The target is a DUF3194 domain-containing protein from a Candidatus Bathyarchaeota archaeon, or possibly one domain of it.

Target sequence: MEKSLPELTPERLEEICLLAEEAARNYVLSRFPAKRVENLNVIVETSVEEQLNITVEVELTLSPLMREADAKKVADEAVKHAFAEVEKYLRELK

The site is helical, with many glutamates surrounding the nonpolar side chains of L18, L19, L29 and Y89. The binder is a nanobody, numbered sequentially along its chain rather than by an antibody scheme.

Starting binder: DVQLQESGGGLVQAGGSLRLSCAASGSTFSSSISGWWRQAPGKEREFVARIFPSGHTNLADSVKGRFTISIDSAENTLALQMNRLKPEDTAVYYCFALAGGDYWGQGTQVTVSS

A model of the two together, with the target as the first chain:
């Protein structure tokens, strides 16, 4: 017997966006002191057609003495972390 | 501007309980995600618990069944009830709120002796 999928109300969609943003931002700030972060912008979009679609984009600029590759690496990790947290949230709704 | 202030930390024996509190000015806890993170010496800051505007909560696996997070809307405070404390719970605990930006308290020390 398969479990029913959780109902994705507007409230739950808003919470998913908040969670993804918080998780991505918290990941970045756990890796770098705020003083080293010159810009951190997290953009989360959701859409529901037949299924939930989520996109998370992290724009991260570190202080000039930091490598650009480090910013890109951490931004990518932050996106992955955000998806992991959203996945956990969805599992716990059931 | 949002300001967060933690209280309730201290020294407690293993198996004991503590209740942390976080008071906010410039924002309300019920309007966005807020929570608790902790940092032990030599470790990265780690997630402990979060609460959503709906009242839904998430807890880290390591604290499920022992910790409870809640909001007192009348006092505009965020609380973390910590039961059956273990030495590995020793850390500085930080209150966090996503209120148009990232806001963190200065932290409160929790030390659990064996």
């Amino acid at each position: 017997m398969e479990k029913s999928l959780p109902e994705l109300t507007p409230e739950r969609l808003e919470e998913i966006c908040l969670l993804a943003e918080e998780a991505a931002r918290n990941y970045v700030l756990s890796r770098f002191p705020a003083k080293r972060v010159e810009n951190l912008n997290v953009i989360v979009e959701t859409s529901v057609e037949e299924q939930l679609n989520i996109t998370v984009e992290v724009e991260l600029t570190l202080s000039p003495l930091m490598r650009e590759a480090d910013a890109k690496k951490v931004a990518d990790e932050a996106v992955k972390h955000a998806f992991a947290e959203v996945e956990k949230y969805l599992r716990e709704l059931k | 501007d949002v300001q967060l202030q933690e209280s309730g930390g201290g020294l407690v024996q293993a198996g004991g309980s503590l209740r942390l509190s976080c008071a906010a000015s410039g924002s309300t806890f019920s309007s966005s995600i807020s929570g608790w993170w902790r940092q032990a010496p030599g470790k990265e800051r780690e997630f402990v618990a979060r609460i959503f505007p709906s009242g839904h909560t998430n807890l880290a696996d390591s604290v499920k069944g022992r910790f409870t997070i809640s909001i007192d809307s009348a006092e505009n405070t965020l609380a973390l009830q910590m039961n059956r404390l273990k030495p590995e719970d020793t850390a500085v605990y930080y209150c966090f709120a996503l209120a148009g930006g990232d806001y963190w308290g200065q932290g409160t020390q929790v030390t659990v002796s064996s």

All structures and outcomes here are computed, with each mutation's effect inferred from a modelled interface rather than measured. Each step modifies the working design, the best one so far.

## Step 1: Position 33

With I to L at position 33, in CDR1, the binder is predicted to bind about equally well. Leucine keeps isoleucine's contacts with target L18 and E22 but loses L19, and binder R50 and N58 each lose a polar contact. A similarly sized aliphatic residue appears tolerated. The working design is unchanged.

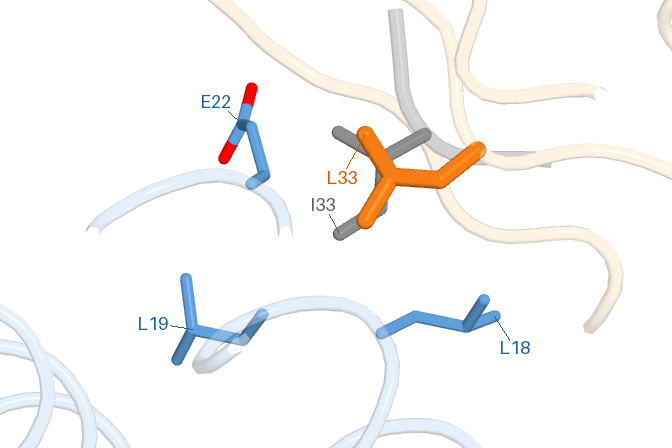
I to L at position 33 beside target L18, L19 and E22, with the old side chain gray, the new one orange and target residues blue. In every panel, a dashed line is a polar contact in that particular model; the text follows the consensus of the predictions, so the two can differ.

## Step 2: Positions 32, 52 and 54

Changing S to R at position 32, F to K at 52 and S to I at 54 seems to hurt predicted binding. No reliable pose emerges. In CDR2, F52 had rested against target E15, L19 and Y89, and S54 had hydrogen-bonded to E15. Losing either could matter, and the mutations are dropped.

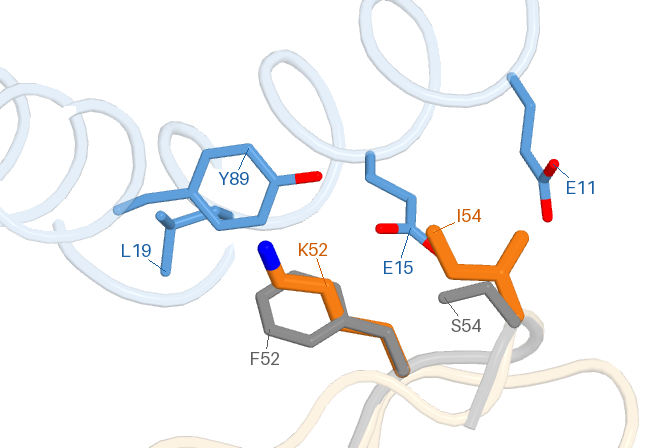
F to K at 52 and S to I at 54, overlaid on the earlier pose near target E15, L19 and Y89.

## Step 3: Positions 33, 34 and 58

For I to S at position 33, S to T at 34 and N to R at 58, the computed result is a loss. The pose is uncertain. Serine may be too small and polar to cover target L18 and L19, but the three effects cannot be separated. None is kept.

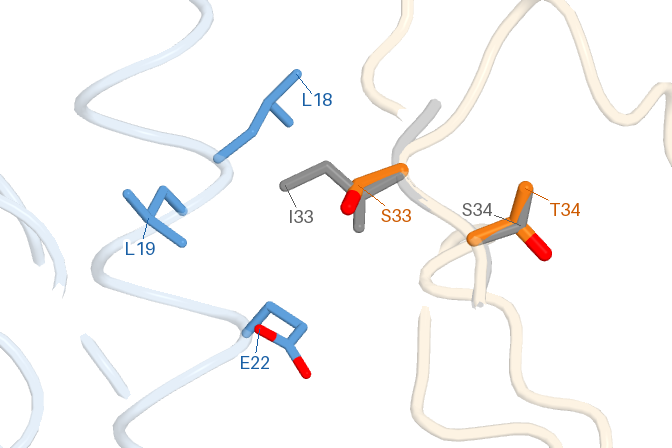
I to S at 33 and S to T at 34, overlaid on the earlier pose near target L18, L19 and E22.

## Step 4: Positions 50, 54 and 58

With R to H at position 50, S to K at 54 and N to R at 58, modelled binding is worse. These CDR2 positions had supplied salt bridges to target E22 and E85 and hydrogen bonds to E15 and E92. No dependable pose shows what replaces them, and the working design stands.

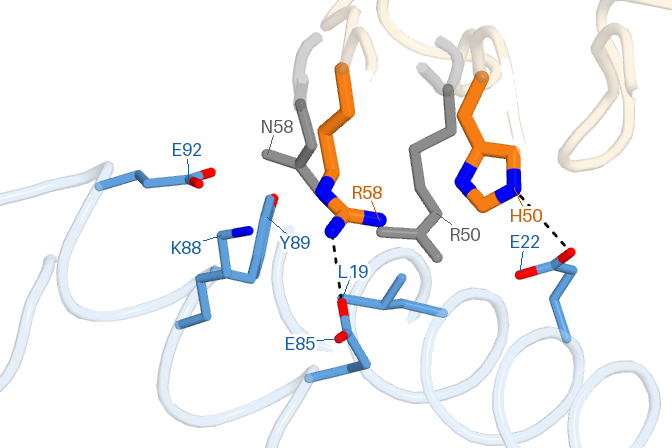
R to H at 50 and N to R at 58, with target E22, E85 and E92.

## Step 5: Position 96

F to W at position 96, in CDR3, appears to hurt predicted binding and is discarded. Phenylalanine had lain against target E22. The larger ring may fit poorly among its present neighbors, though the pose is too uncertain to tell.

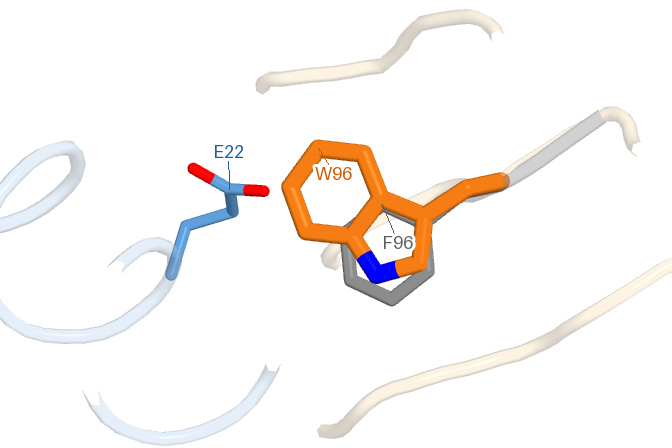
F to W at 96, overlaid on the earlier pose beside target E22.

## Step 6: Position 58

For N to R at position 58 alone, computed binding falls below the working design's. Asparagine had hydrogen-bonded to target E92, which should also suit arginine. Without a settled pose, the contacts do not explain the loss. N58 stays.

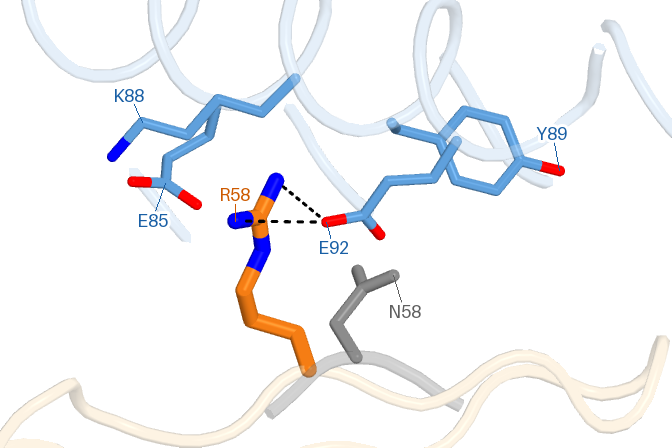
N to R at 58, near target K88, Y89 and E92.

## Step 7: Positions 33, 52 and 99

With I to Y at position 33, F to L at 52 and A to D at 99, the binder is expected to bind worse. The model cannot place it reliably. Both residues covering target L19 from positions 33 and 52 change shape, while A99 had no steady contact. The set is dropped.

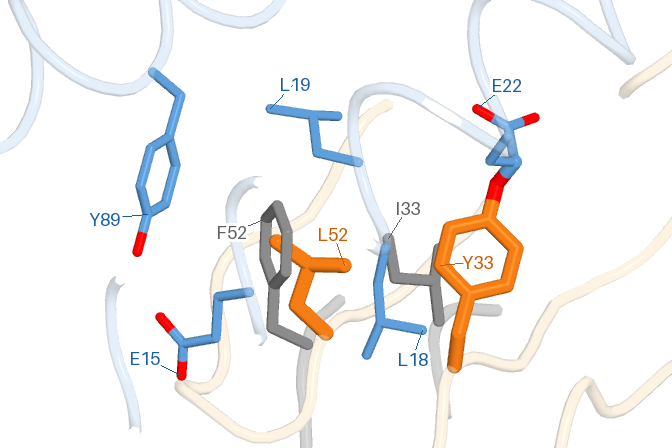
I to Y at 33 and F to L at 52, near target L18, L19 and Y89.

## Step 8: Position 33

I to Y at position 33, on its own, seems to hurt modelled binding. The pose is again unresolved, and I33 stays. Since leucine was tolerated, tyrosine's ring is plausibly too bulky for the space against target L18, L19 and E22.

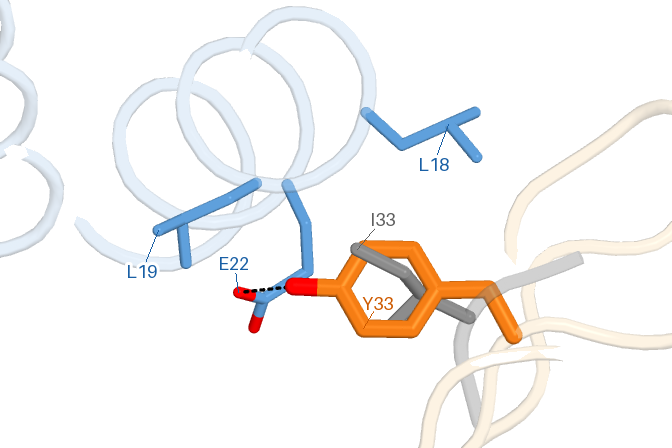
I to Y at 33, with target L18, L19 and E22.

## Step 9: Positions 54, 58 and 102

For S to K at position 54, N to R at 58 and D to L at 102, the predicted result is a gain. Binder K54 gives up serine's hydrogen bonds to target E15 and lies against E11, while binder H56 now bonds to E15. R58 forms a salt bridge with target E92. In CDR3, L102 loses aspartate's salt bridge to target R25 but packs along R25, N26 and L29.

Added positive charge plausibly suits the acidic site, and leucine suits the nonpolar target L29. No mutation earns sole credit, but arginine at 58, unfavorable alone, evidently depends on context. All three enter the working design.

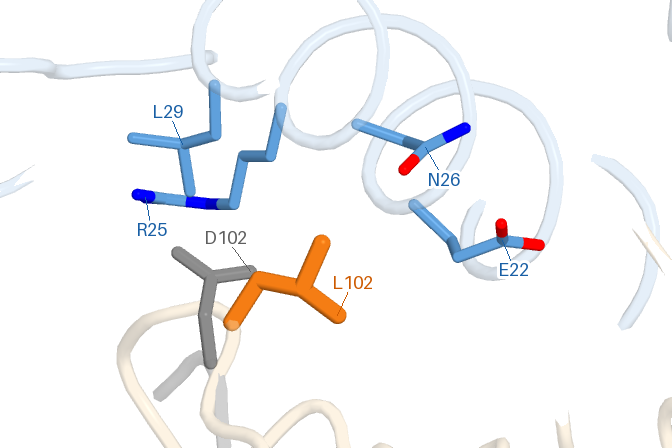
D to L at 102, with target R25, N26 and L29.

## Step 10: Positions 52, 53 and 101

With F to L at position 52, P to Q at 53 and G to P at 101, predicted binding is far worse. No credible pose remains. Binder P53 had contacted target L18, and G101 had grazed R25. Exchanging prolines could reshape both loops, besides the loss of the ring at 52. None is retained.

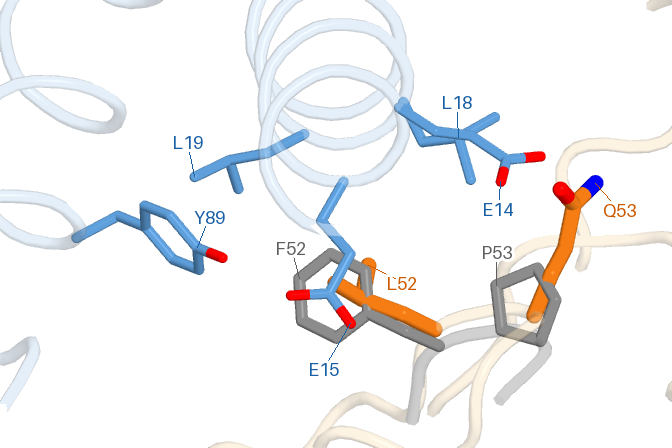
F to L at 52 and P to Q at 53, overlaid on the earlier pose near target E15, L18 and Y89.

## Step 11: Positions 33, 50 and 52

Changing I to W at position 33, R to H at 50 and F to R at 52 seems to hurt computed binding severely. The pose is undetermined. Tryptophan may crowd target L18, and arginine may be a poor partner for L19 and Y89. The working design stands.

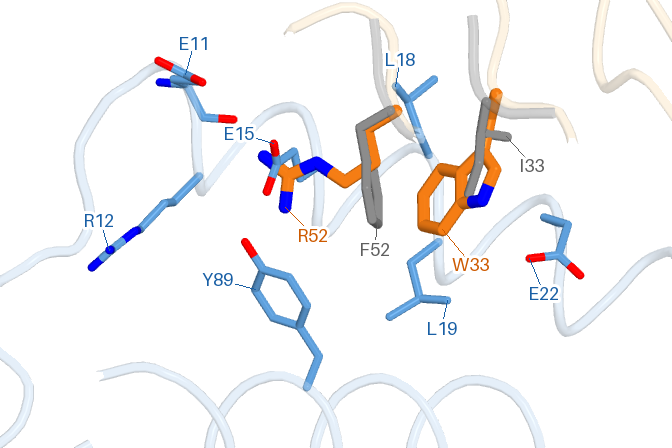
I to W at 33 and F to R at 52, overlaid on the earlier pose near target L18, L19 and Y89.

## Step 12: Position 50

For R to H at position 50 alone, modelled binding improves. Arginine's contact with target L19 and salt bridge to E22 give way to a histidine hydrogen bond with E22. The shorter side chain may fit more easily. H50 is carried forward, and the losses in steps 4 and 11 probably reflect its accompanying mutations or background.

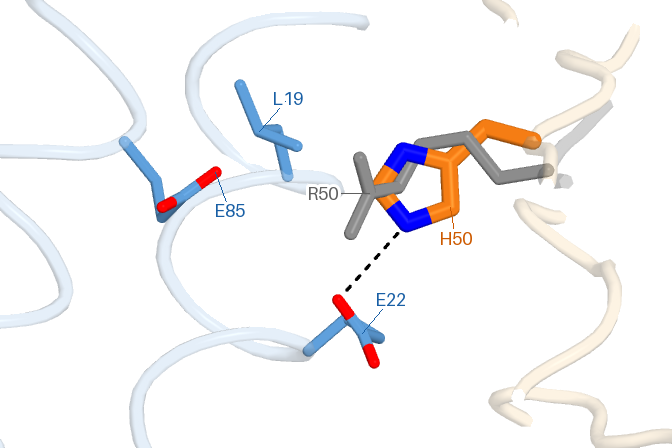
R to H at 50, with target L19, E22 and E85.

## Step 13: Positions 29, 33 and 96

With F to L at position 29, I to L at 33 and F to W at 96, the binder is predicted to bind better. Position 29 makes no steady contact before or after. Binder L33 keeps target L18 and E22 but loses L19, and W96 stays against E22. Binder F52 gains target L18, and L98 regains E22.

Earlier, leucine at 33 was neutral and tryptophan at 96 unfavorable, so the gain may reflect joint repacking in the altered background. All three join the working design.

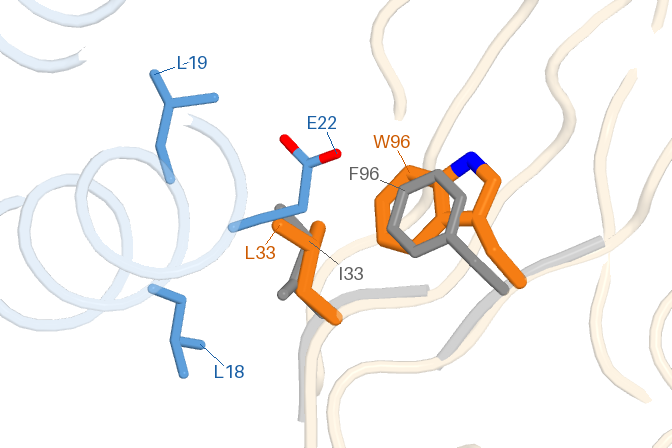
I to L at 33 and F to W at 96, with target L18, L19 and E22.

## Step 14: Positions 31, 54 and 102

Changing S to G at position 31, K to S at 54 and L to D at 102 appears to hurt predicted binding greatly. No stable pose is found. S31 had no steady contact, whereas the two reversions remove side chains that lay against target E11 and against R25, N26 and L29. The set is discarded.

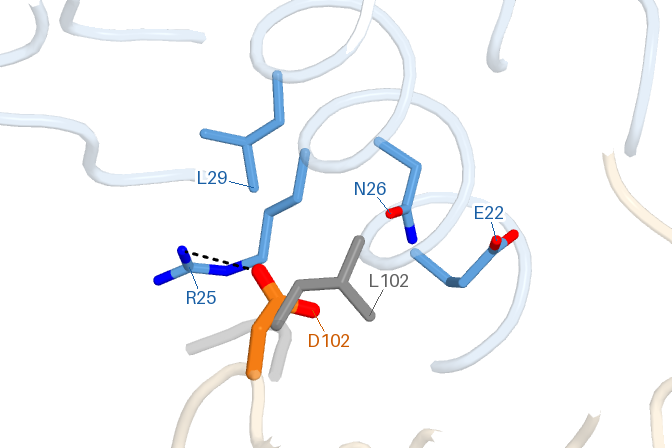
L to D at 102, near target R25, N26 and L29.

## Step 15: Positions 50, 96 and 102

For H to R at position 50, W to F at 96 and L to D at 102, the computed result is a large loss. Binder R50 recovers salt bridges to target E22 and E85, D102 recovers one to R25, and F96 still meets E22. However, position 102 and binder R45 lose target N26, and F52 loses L18. The extra ion pairs apparently cannot compensate, and none of these reversions is kept.

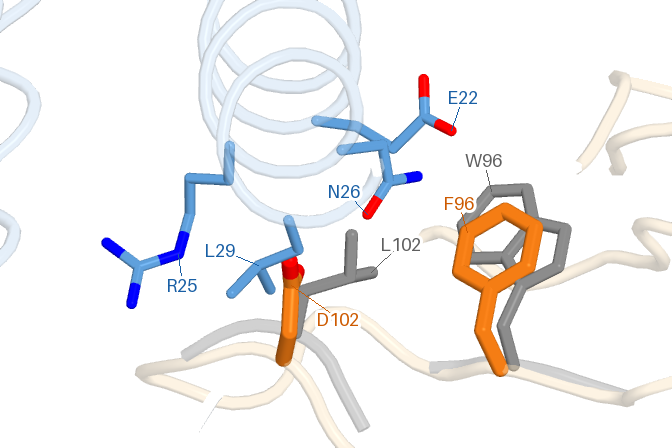
L to D at 102 and W to F at 96, with target E22, R25, N26 and L29.

## Step 16: Position 52

With F to L at position 52 alone, modelled binding is far worse. The pose becomes unreliable. Phenylalanine had spanned target E15, L18 and Y89, and its broad ring probably covers a surface that leucine cannot. F52 stays.

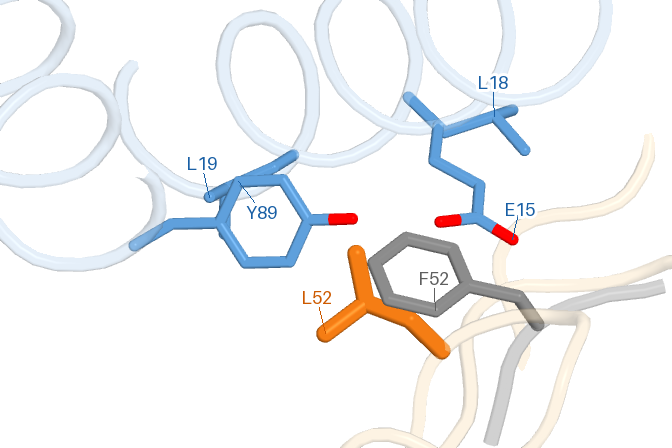
F to L at 52, with target E15, L18, L19 and Y89.

## Step 17: Positions 50, 96 and 102

Changing H to R at position 50, W to F at 96 and L to S at 102 seems to hurt predicted binding severely. Binder R50 pairs with target E22, and F96 touches E22 and N26. S102 hydrogen-bonds to N26 but abandons R25 and L29, while binder W37 and R45 lose N26. Serine fares much like aspartate in step 15, so negative charge at 102 cannot alone explain that loss. The working design stands.

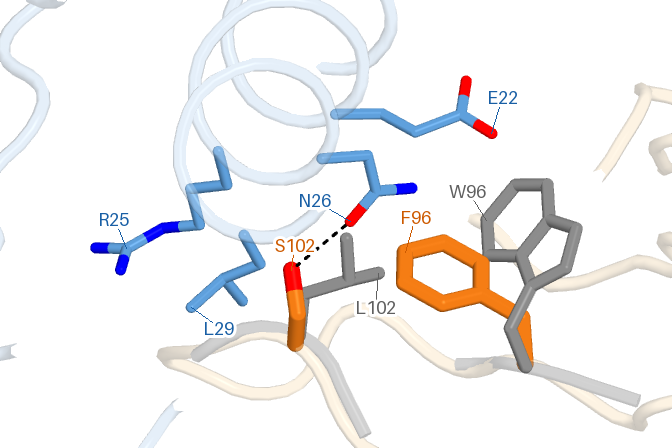
L to S at 102 and W to F at 96, with target E22, R25, N26 and L29.

## Step 18: Position 32

For S to T at position 32, in CDR1, the computed result is parity. Both residues only graze target L18, so the added methyl group probably has little to act on. S32 stays.

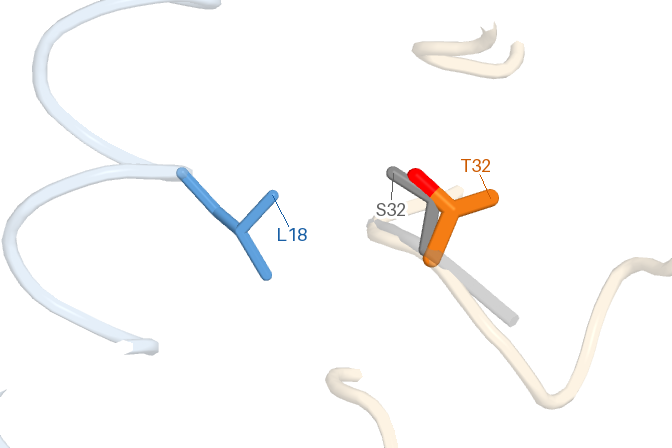
S to T at 32, beside target L18.

## What the target wants

The best design comes from step 13 and carries L29, L33, H50, K54, R58, W96 and L102. It is predicted to bind far better than the start, with a confidently modelled interface.

Final binder: DVQLQESGGGLVQAGGSLRLSCAASGSTLSSSLSGWWRQAPGKEREFVAHIFPKGHTRLADSVKGRFTISIDSAENTLALQMNRLKPEDTAVYYCWALAGGLYWGQGTQVTVSS

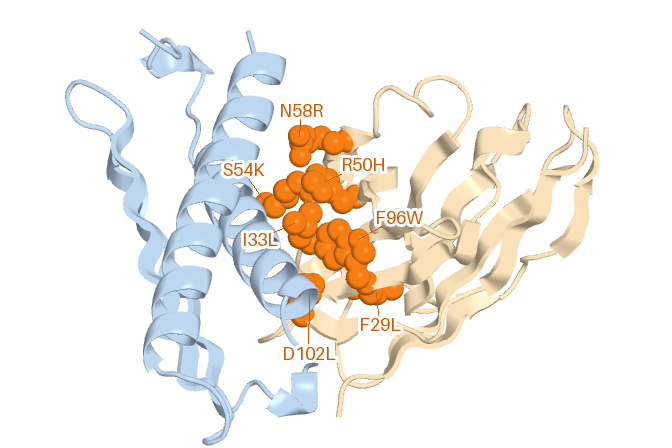
The final complex, with the target pale blue, the binder pale orange and side chains that differ from the start as orange spheres.

The predictions favor nonpolar cover over target L18 and the stem of E22, supplied by binder F52, P53, W96, L98 and a medium aliphatic residue at 33. Binder L102 and framework W104 cover target L29, while framework W37 and R45 meet N26. Around the acidic rim, they favor binder K54 at E11, H56 at E15 and R58 at E92, with histidine rather than arginine at 50.

The support for F52 and H50 comes from single mutations, whereas K54, R58, W96 and L102 gained only in combinations. The predictions argue against replacing the ring at 52, placing bulky aromatics at 33, and restoring salt bridges at the expense of packing. Small polar residues at 102 also fared poorly in the later combinations.